The starting design is an antibody Fv that sits against the helices of a bacterial four-helix bundle protein and a loop between them.

Target sequence: MIKKYNDFRDMSVWQKAFALLRDVYKIIRLFPVEEKYALTDDLRRSANSCVHNIAEGFGRFEAKDKTRFYKISRGSAYEAISQILVAEAEKYTENEIAEDLISRYKEMIEELNALIRTLEK

Starting design: VH: QVQLLQGGAGLLKPSETLSLTCAVYGGSVSGYAWSWIRQPPGKGLEWIGEINSGGSTLYNPSLESRISISVDTSKNQVFLRVRFVTAADTAVYFCSGRHIEMRLNPALAIWGQGTMVTVSS VL: DIVMTQSPLSLPVTPGEPASISCRSSQSAGLSKTISLLVWYLQKPGQAPHLLIYLASRRHSGVPGRFSGSGSGTDFTLKISRVEVEDVGVYYCMQMDATTTTFGQGTKLEIK

Computed backbone of the complex, before any changes:
């Protein structure tokens, strides 16, 4: 069955990215103030980029254009994973929370990979 | 052990500014994120806002235009101001502290004794 | 806006019997399958609130083992396995979101 979306909010990958963004916003509120312009800012930016580049790709007509933005979203998800690993190493968050967020970002990446493969056929 | 001693005016007329203090003993004001919570007589707890160790504030949207929370690190004190008070601002006001140690813990672990504030009708 | 709904609002109990207090949120408090930014407080008569349970299920130091917290997502429960007279007071749940902190309306536990 071929899926058609009338709204990016109906895309599973967008929903995953958005749920992750909301959880990132909760955890960075509790990060040390020393990180305000460093890890906190970096993670917020990466999480937002994941969400917004999916929406941007949705709004593009051509498959090449769409995949460009979906690839940017995927790169931002890897950055978010790296930043969450730093937060775990610095003990700003618990291992269980870090593992959950990382696992969910990996699921988002798998969906993006499938979407990109479909568009690049 | 960290202890909180609350001070400030307890009786106000409408339109005056409520000013409360919370003095921190047995620890540094910089070791915590500080919240103000109020409780109208016979009613539940209402979160007013918080200030983190770096001076960034978050306020209850319903009160935001009238609220100011600040910290004086040299005096080891936390302050609350509420402008343009009315009878609806009559409540017991609590200051409370959340540890900023390297864990995700939203809990308000340390509470002041509360200050009764009455705004005449 | 987050709405935290506690049930029941009034809870008369006989000492020695169990008690259960529900907290439901209009927005998920979860960060993982087992970790939620949900806190329980007890306010004894004439006192400031004091911390009972944090992260939905973790007992604060010095809290008796008869208190336990559970739940995830939007639905949370505080249980007292055997109520003692000293447990009288108002119980509050609290959720922390990205920009706000919200209390439930409170559950008054009374001796029957």
């Amino acid at each position: 069955m071929i899926k058609k979306y009338n709204d990016f909010r109906d895309m599973s990958v967008w929903q995953k990215a958005f749920a992750l963004l909301r959880d990132v916003y909760k955890i960075i509120r509790l990060f040390p103030v020393e990180e305000k312009y460093a890890l906190t800012d970096d993670l917020r930016r990466s999480a937002n980029s994941c969400v917004h580049n999916i929406a941007e790709g949705f709004g593009r007509f051509e498959a090449k254009d769409k995949t460009r933005f979906y690839k940017i979203s995927r790169g931002s998800a890897y950055e978010a994973i790296s930043q969450i690993l730093v937060a775990e190493a610095e003990k700003y968050t618990e291992n269980e929370i870090a593992e959950d967020l990382i696992s969910r970002y990996k699921e988002m990446i798998e969906e993006l990979n499938a979407l990109i493969r479909t568009l690049e056929k | 052990q960290v202890q909180l001693l609350q001070g400030g005016a307890g009786l106000l007329k409408p339109s005056e500014t409520l000013s409360l203090t919370c003095a921190v003993y047995g620890g540094s004001v910089s070791g915590y994120a500080w919240s103000w919570i109020r409780q109208p007589p016979g009613k539940g707890l209402e979160w007013i806002g918080e200030i983190n160790s770096g001076g960034s504030t978050l306020y209850n949207p319903s009160l935001e235009s009238r609220i100011s929370i600040s910290v004086d690190t040299s005096k080891n004190q936390v302050f609350l101001r509420v402008r343009f008070v009315t009878a609806a601002d009559t409540a017991v006001y609590f200051c409370s502290g959340r540890h900023i140690e390297m864990r995700l813990n939203p809990a308000l672990a340390i509470w002041g004794q509360g200050t009764m504030v009455t705004v005449s009708s | 806006d987050i709405v935290m709904t506690q049930s029941p609002l009034s809870l008369p109990v006989t000492p020695g019997e169990p008690a259960s207090i529900s907290c439901r949120s209009s927005q998920s408090a979860g960060l993982s399958k087992t970790i939620s930014l949900l806190v329980w407080y007890l306010q004894k008569p004439g006192q400031a609130p004091h911390l009972l349970i944090y992260l939905a299920s973790r007992r604060h130091s010095g809290v008796p083992g008869r208190f336990s917290g559970s739940g995830s997502g939007t639905d949370f429960t505080l249980k007292i396995s055997r109520v003692e007279v000293e447990d009288v007071g108002v119980y509050y749940c609290m959720q922390m979101d990205a920009t706000t902190t919200t209390f439930g309306q409170g559950t008054k536990l009374e001796i029957k």

All structures and outcomes described here are model predictions, and none has been measured. Antibody residues are marked VH or VL and numbered sequentially along each chain; unmarked residues belong to the target.

CDR-L1 lies across Arg22, Asp23 and Lys26 on one helix and Glu96, Ile97 and Asp100 on another. VL Leu31 and VH Leu104 reach the nonpolar side chains of Ile27 and Ile97. Nearby, Arg29 forms a salt bridge with VH Glu50 and hydrogen bonds with CDR-L3, although the like charge of VH Arg98 is also close. Each step mutates the baseline, the best design so far.

The first step is VH Ser56Arg + VL Thr99Pro. The serine, in CDR-H2, hydrogen-bonds to Lys36, and the threonine, in CDR-L3, grazes Arg29. The variant is a much poorer predicted binder, with no reliable placement on the target. Arginine may repel Lys36, or proline may distort the loop that holds Arg29.

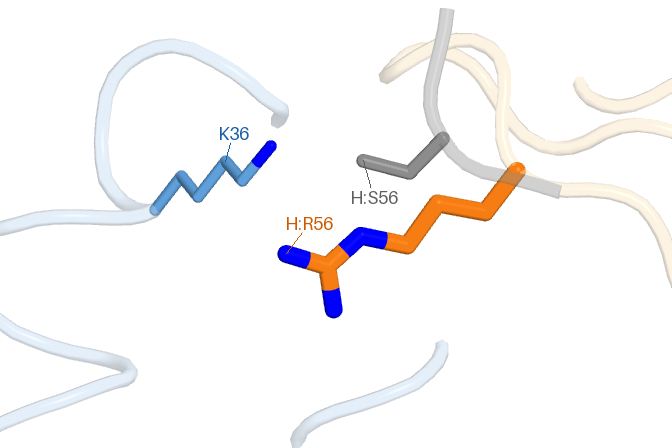
VH Ser56Arg beside Lys36, with the old side chain in gray, the new one in orange and target residues in blue. Each close-up shows one of several predicted models, with close polar atoms joined by dashes; only those that persist from model to model count as bonds in the text.

VH Gly54Met + VH Arg98Leu replaces a CDR-H2 glycine that brushes Val33 and the CDR-H3 arginine that rests on Leu30 near Arg29. The pair is predicted to destabilize the complex severely, and the binding mode becomes uncertain. Any relief of repulsion may be outweighed by crowding at the glycine site or by loss of support for CDR-H3.

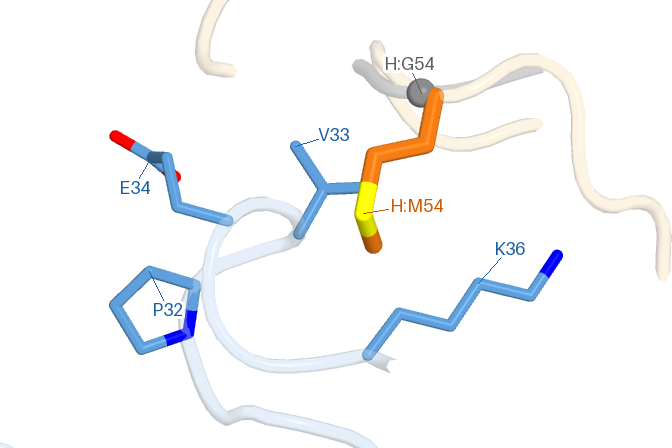
VH Gly54Met near Pro32, Val33, Glu34 and Lys36, with the variant laid onto the earlier pose.

In VL Thr34Gln + VL Asp97Ser, the threonine hydrogen-bonds to Glu96 through both side chain and backbone, while the aspartate's backbone bonds to Arg29. This step is predicted to be deleterious and yields no dependable structure. Glutamine may be too long to reproduce threonine's bond, and serine removes a negative charge from a basic neighborhood.

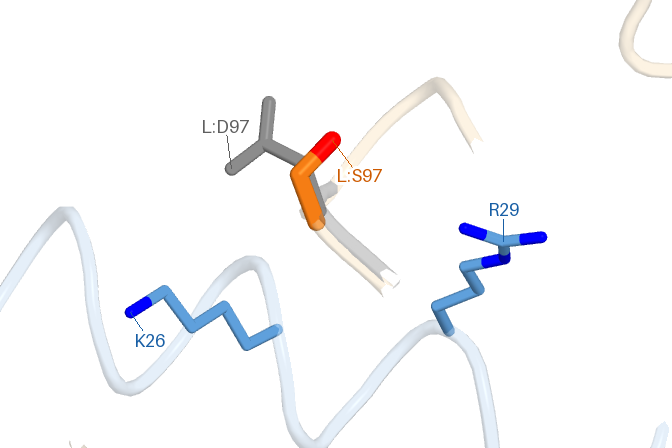
VL Asp97Ser with Lys26 and Arg29.

VL Gly30His + VL Arg58Tyr alters a CDR-L1 glycine lightly touching Asp23 and Lys26, and a CDR-L2 arginine paired with Glu94. The variant is predicted to bind far more weakly, and its position is unresolved. Tyrosine cannot form the salt bridge, but difficulty fitting either new ring could matter more.

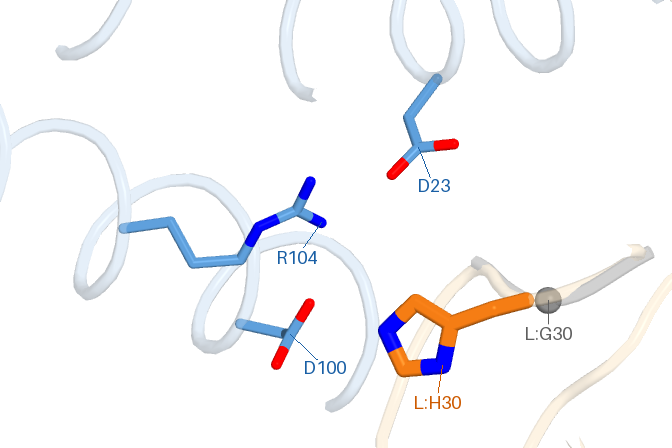
VL Gly30His with Asp23, Asp100 and Arg104.

Next comes VH Ser53Tyr + VH Leu104Met + VL Ser28Asn + VL Arg58Leu. VH Ser53 skims Val33, and VH Leu104 packs against Ile27, Leu30, Thr93 and Ile97. VL Ser28 bonds to Lys26 through its backbone, and VL Arg58 pairs with Glu94. The combination is predicted to be neutral and is not kept. Methionine preserves leucine's contacts and tyrosine settles on Val33, while the Lys26 bond and Glu94 salt bridge disappear. CDR-L1 trades several VL Leu31 contacts for others. Gains may offset losses, and the salt bridge appears dispensable in this setting.

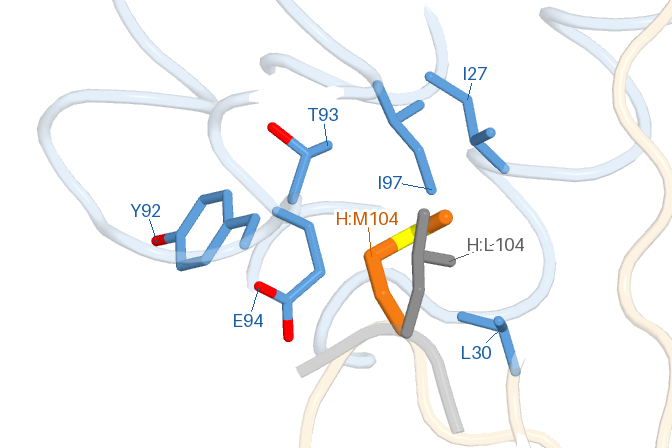
VH Leu104Met among Ile27, Leu30, Tyr92, Thr93, Glu94 and Ile97.

VH Ser56Asn + VH Arg103Lys + VH Leu104Arg + VL Ala98Val changes, in order, the partner of Lys36, an arginine skimming Lys91 and Tyr92, the leucine on the nonpolar patch, and an alanine against Tyr25. The result is a poorer predicted binder whose docking is uncertain. A charge on the nonpolar patch could be costly, though any of the mutations may contribute.

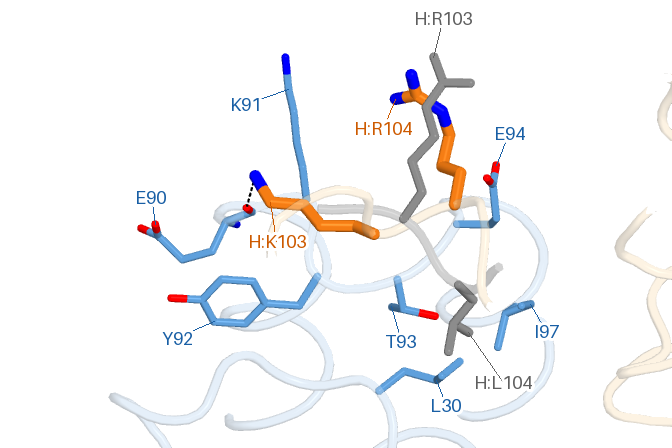
VH Leu104Arg and VH Arg103Lys near Leu30, the Glu90 to Glu94 stretch and Ile97.

The same leucine changes in VH Leu104Arg + VH Asn105Glu + VL Gly30Leu + VL Lys33Val. VH Asn105 grazes Leu30, VL Gly30 grazes Asp23 and Lys26, and VL Lys33 has no lasting contact. Predicted binding is essentially unchanged, so the baseline stays. The antibody shifts, leaving the new arginine, glutamate and leucine off the target, while the backbone of VL Val33 bonds to Arg104 and that of VL Ile35 to Asp23 and Lys26. The substitutions seem to be accommodated by a different pose, which says little about their fit in the original one.

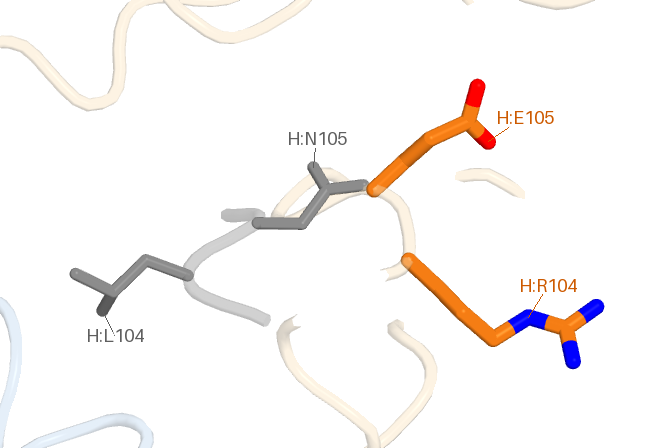
VH Leu104Arg and VH Asn105Glu, with the old binder laid onto the new pose and no target residue close enough to draw.

In VH Asn52Glu + VH His99Asn + VL His60Tyr + VL Thr101Asp, the asparagine brushes Val33, neither histidine holds a contact, and the CDR-L3 threonine hydrogen-bonds to Arg29. This variant is predicted to bind more tightly and becomes the baseline. VL Asp101 forms a salt bridge with Arg29, while the other mutations add no contacts of their own. VH Leu104 exchanges Ile27 for Glu94, and VL Ser32 gains Ile97. A second carboxylate on Arg29 is the likeliest explanation, although this step does not isolate it.

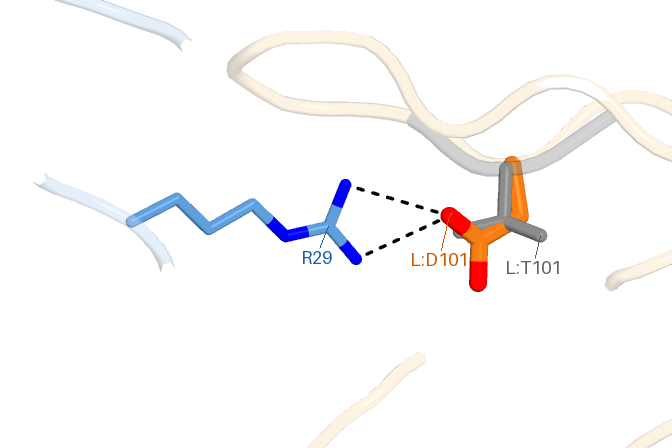
VL Thr101Asp beside Arg29.

VH Val29Ile + VH Ala109Asp changes residues in CDR-H1 and CDR-H3 that do not engage the target. The pair is predicted to stabilize the complex and is carried forward, joining the previous step's mutations in the baseline. Neither new residue engages the target either, so contacts do not explain the gain. An effect on loop shape is possible.

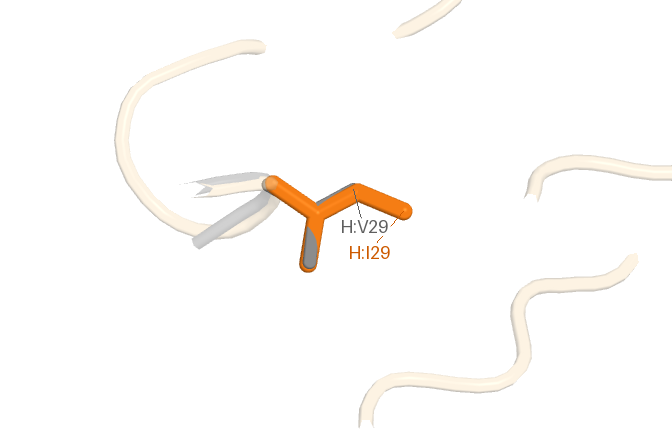
VH Val29Ile, with no target residue close enough to draw.

VH Glu101Asp + VH Leu104Thr + VL Ala56Ser + VL Met96Ile follows. The glutamate and alanine make no stable contacts, the leucine now lies on Thr93, Glu94 and Ile97, and the CDR-L3 methionine covers Arg29 and Leu30. The set is predicted to be deleterious. Threonine retains only Glu94, and isoleucine scarcely reaches Arg29. The shorter, branched side chains probably leave packing gaps that a new salt bridge from VL Asp97 to Lys26 cannot offset.

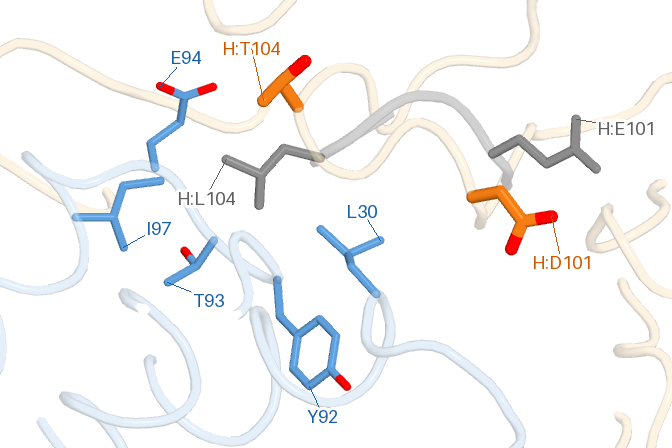
VH Leu104Thr and VH Glu101Asp near Leu30, Tyr92, Thr93, Glu94 and Ile97.

VH Arg103Pro + VL Leu31Arg replaces an arginine that in this baseline lies along Lys91, Tyr92 and Thr93, and a leucine nestled among Lys26, Ile27 and Ile97. The variant is a much poorer predicted binder. The pose shifts, with proline meeting Pro32 and Tyr92 and VL Arg31 out of contact. VH Leu58 leaves Arg29, and VH Leu104 leaves Glu94 and Ile97. Arginine probably suits the leucine's site poorly, and proline may also reshape CDR-H3.

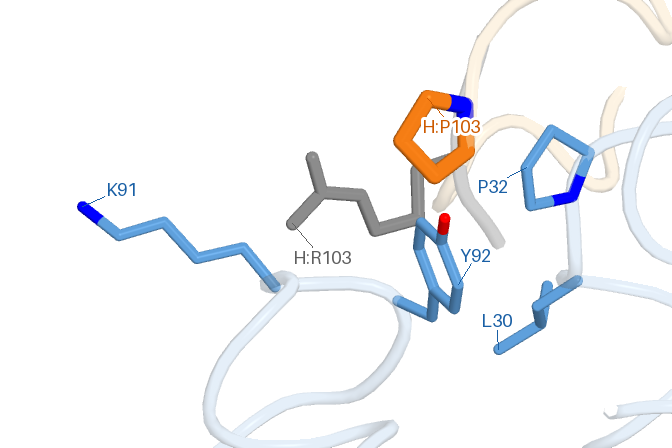
VH Arg103Pro near Leu30, Pro32, Lys91 and Tyr92, with the old binder laid onto the new pose.

VH Leu58Gln + VH Leu104Tyr changes the CDR-H2 leucine against Arg29 and the CDR-H3 leucine on Thr93, Glu94 and Ile97. Together they are predicted to destabilize the complex greatly. Glutamine lets go of Arg29. Tyrosine reaches Tyr92 and hydrogen-bonds to the backbone of Thr93 and Glu94, but loses Ile97. The new bonds apparently do not repay the lost nonpolar packing.

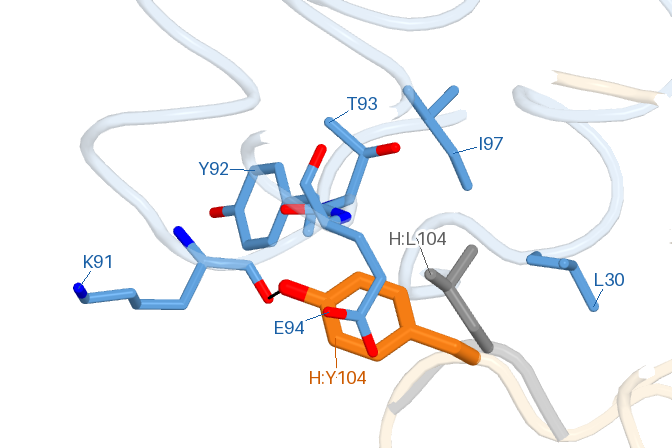
VH Leu104Tyr with Leu30, the Lys91 to Glu94 loop and Ile97.

VH Leu58Gly + VL Ala29Ser again replaces the leucine on Arg29, along with an alanine that brushes Lys26. The variant is predicted to bind much more weakly. Glycine makes no contact, serine touches Lys26 as lightly as alanine did, and a backbone bond from VL Gly30 to Lys26 is lost. Both substitutions of VH Leu58 thus accompany large losses, suggesting that Arg29 benefits from nonpolar support as well as opposite charge.

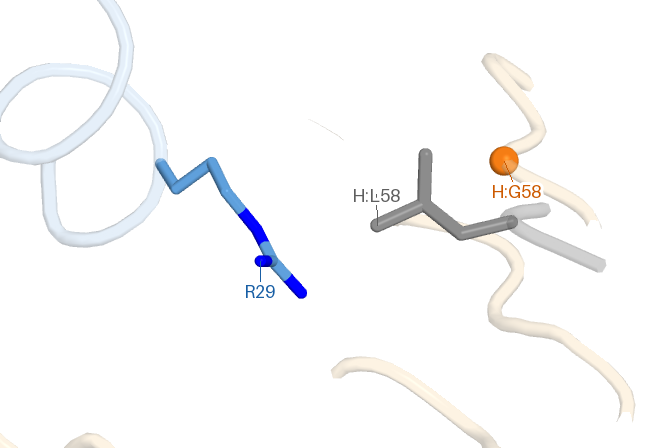
VH Leu58Gly beside Arg29.

In VH Leu104Ile + VL Gly30Ser + VL Leu37Ala + VL Met96Ile, the VH leucine contacts Thr93, Glu94 and Ile97, the glycine bonds to Lys26, the VL leucine packs against Lys26, and the methionine covers Arg29 and Leu30. The step is predicted to be strongly deleterious. VH Ile104 rests on Leu30 and Thr93, away from Ile97. Serine loses the backbone bond, alanine falls short of Lys26, and VL Ile96 only grazes its partners. Modest changes in shape seem to add up to a looser interface.

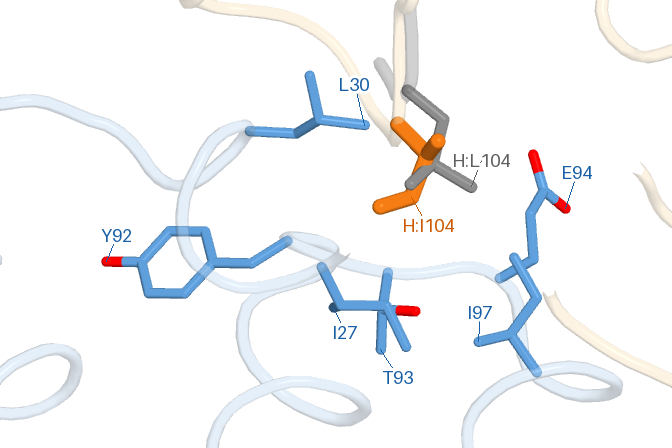
VH Leu104Ile among Ile27, Leu30, Tyr92, Thr93, Glu94 and Ile97.

VH Arg103Met + VL Ser28Tyr + VL Leu31Pro + VL Leu37Thr alters the arginine along the target loop and CDR-L1 residues that all meet Lys26, with VL Leu31 also touching Ile27 and Ile97. The outcome is a far poorer predicted binder, and no trustworthy pose emerges. The changes may dismantle the CDR-L1 surface around Lys26, but their separate effects are unknown.

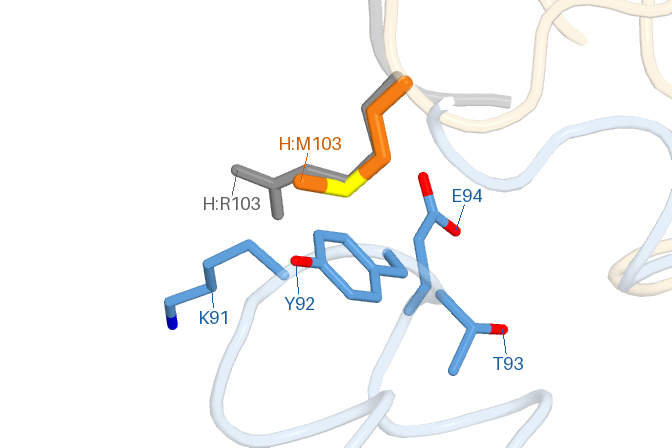
VH Arg103Met beside Lys91, Tyr92, Thr93 and Glu94.

VH Arg103Thr + VH Asn105Tyr + VL Leu37Tyr + VL Asp101Glu changes the same arginine, the asparagine near Leu30, the leucine on Lys26 and the aspartate paired with Arg29. This variant is predicted to bind more weakly. Glutamate preserves the salt bridge, VH Tyr105 only brushes Leu30, and VL Tyr37 spreads over Lys26, Ile27 and Leu30. However, threonine loses the target loop, and both VH Leu104 and VL Ser32 lose Ile97. The larger VL side chain may gain its contacts at its neighbors' expense.

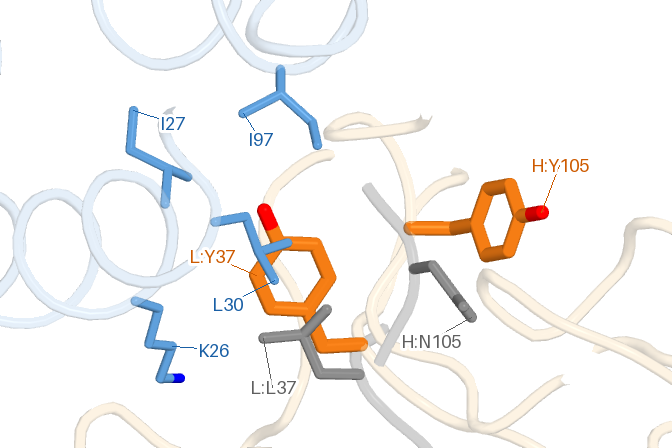
VL Leu37Tyr and VH Asn105Tyr with Lys26, Ile27, Leu30 and Ile97.

VH Leu104Glu + VL Ser32Thr replaces the leucine on Thr93, Glu94 and Ile97, and a serine that bonds to Glu96 and touches Ile97 and Asp100. The pair is predicted to destabilize the complex. Threonine keeps serine's contacts, although VL Thr34 loses its backbone bond to Glu96. Glutamate retains the packing, adds Leu30, and hydrogen-bonds to Thr93 and the Glu94 backbone. It also brings a negative charge close to Glu94, and that repulsion, with partial burial of the charge, may outweigh the new bonds.

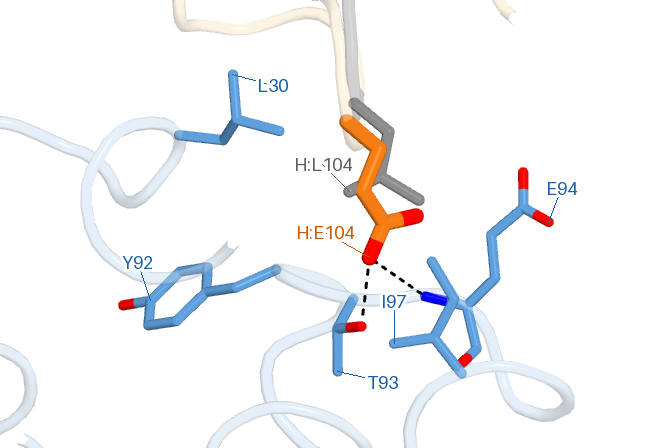
VH Leu104Glu with Leu30, Tyr92, Thr93, Glu94 and Ile97.

The best design overall carries VH Val29Ile + VH Asn52Glu + VH His99Asn + VH Ala109Asp + VL His60Tyr + VL Thr101Asp. It is a far better predicted binder than the starting design, and its interface is modelled with confidence.

Final design: VH: QVQLLQGGAGLLKPSETLSLTCAVYGGSISGYAWSWIRQPPGKGLEWIGEIESGGSTLYNPSLESRISISVDTSKNQVFLRVRFVTAADTAVYFCSGRNIEMRLNPALDIWGQGTMVTVSS VL: DIVMTQSPLSLPVTPGEPASISCRSSQSAGLSKTISLLVWYLQKPGQAPHLLIYLASRRYSGVPGRFSGSGSGTDFTLKISRVEVEDVGVYYCMQMDATTDTFGQGTKLEIK

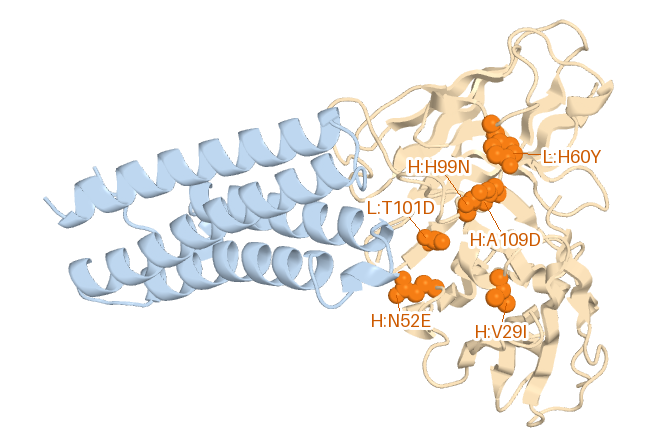
The final complex, with the target in pale blue, the binder in pale orange and the side chains that differ from the start as orange spheres.

For this target, the predictions favor surrounding Arg29 with carboxylates at VH 50 and VL 101, backbone hydrogen bonds from CDR-L3, and nonpolar packing from VH Leu58 and VL Met96. Around Lys26, Ile27 and Ile97, they favor leucines at VL 31 and VL 37 and a glycine at VL 30. The small hydroxyl side chains of VL Ser32 and VL Thr34 suit Glu96, as VH Ser56 suits Lys36. Along the loop from Lys91 to Glu94, they favor arginine at VH 103 and leucine, or perhaps methionine, at VH 104.

Because mutations come in groups, these preferences remain inferences. The predictions argue against proline in the contact loops, shortening the side chains that cover Arg29 and Lys26, placing an acid beside Glu94, and trading packing on Ile97 for extra hydrogen bonds.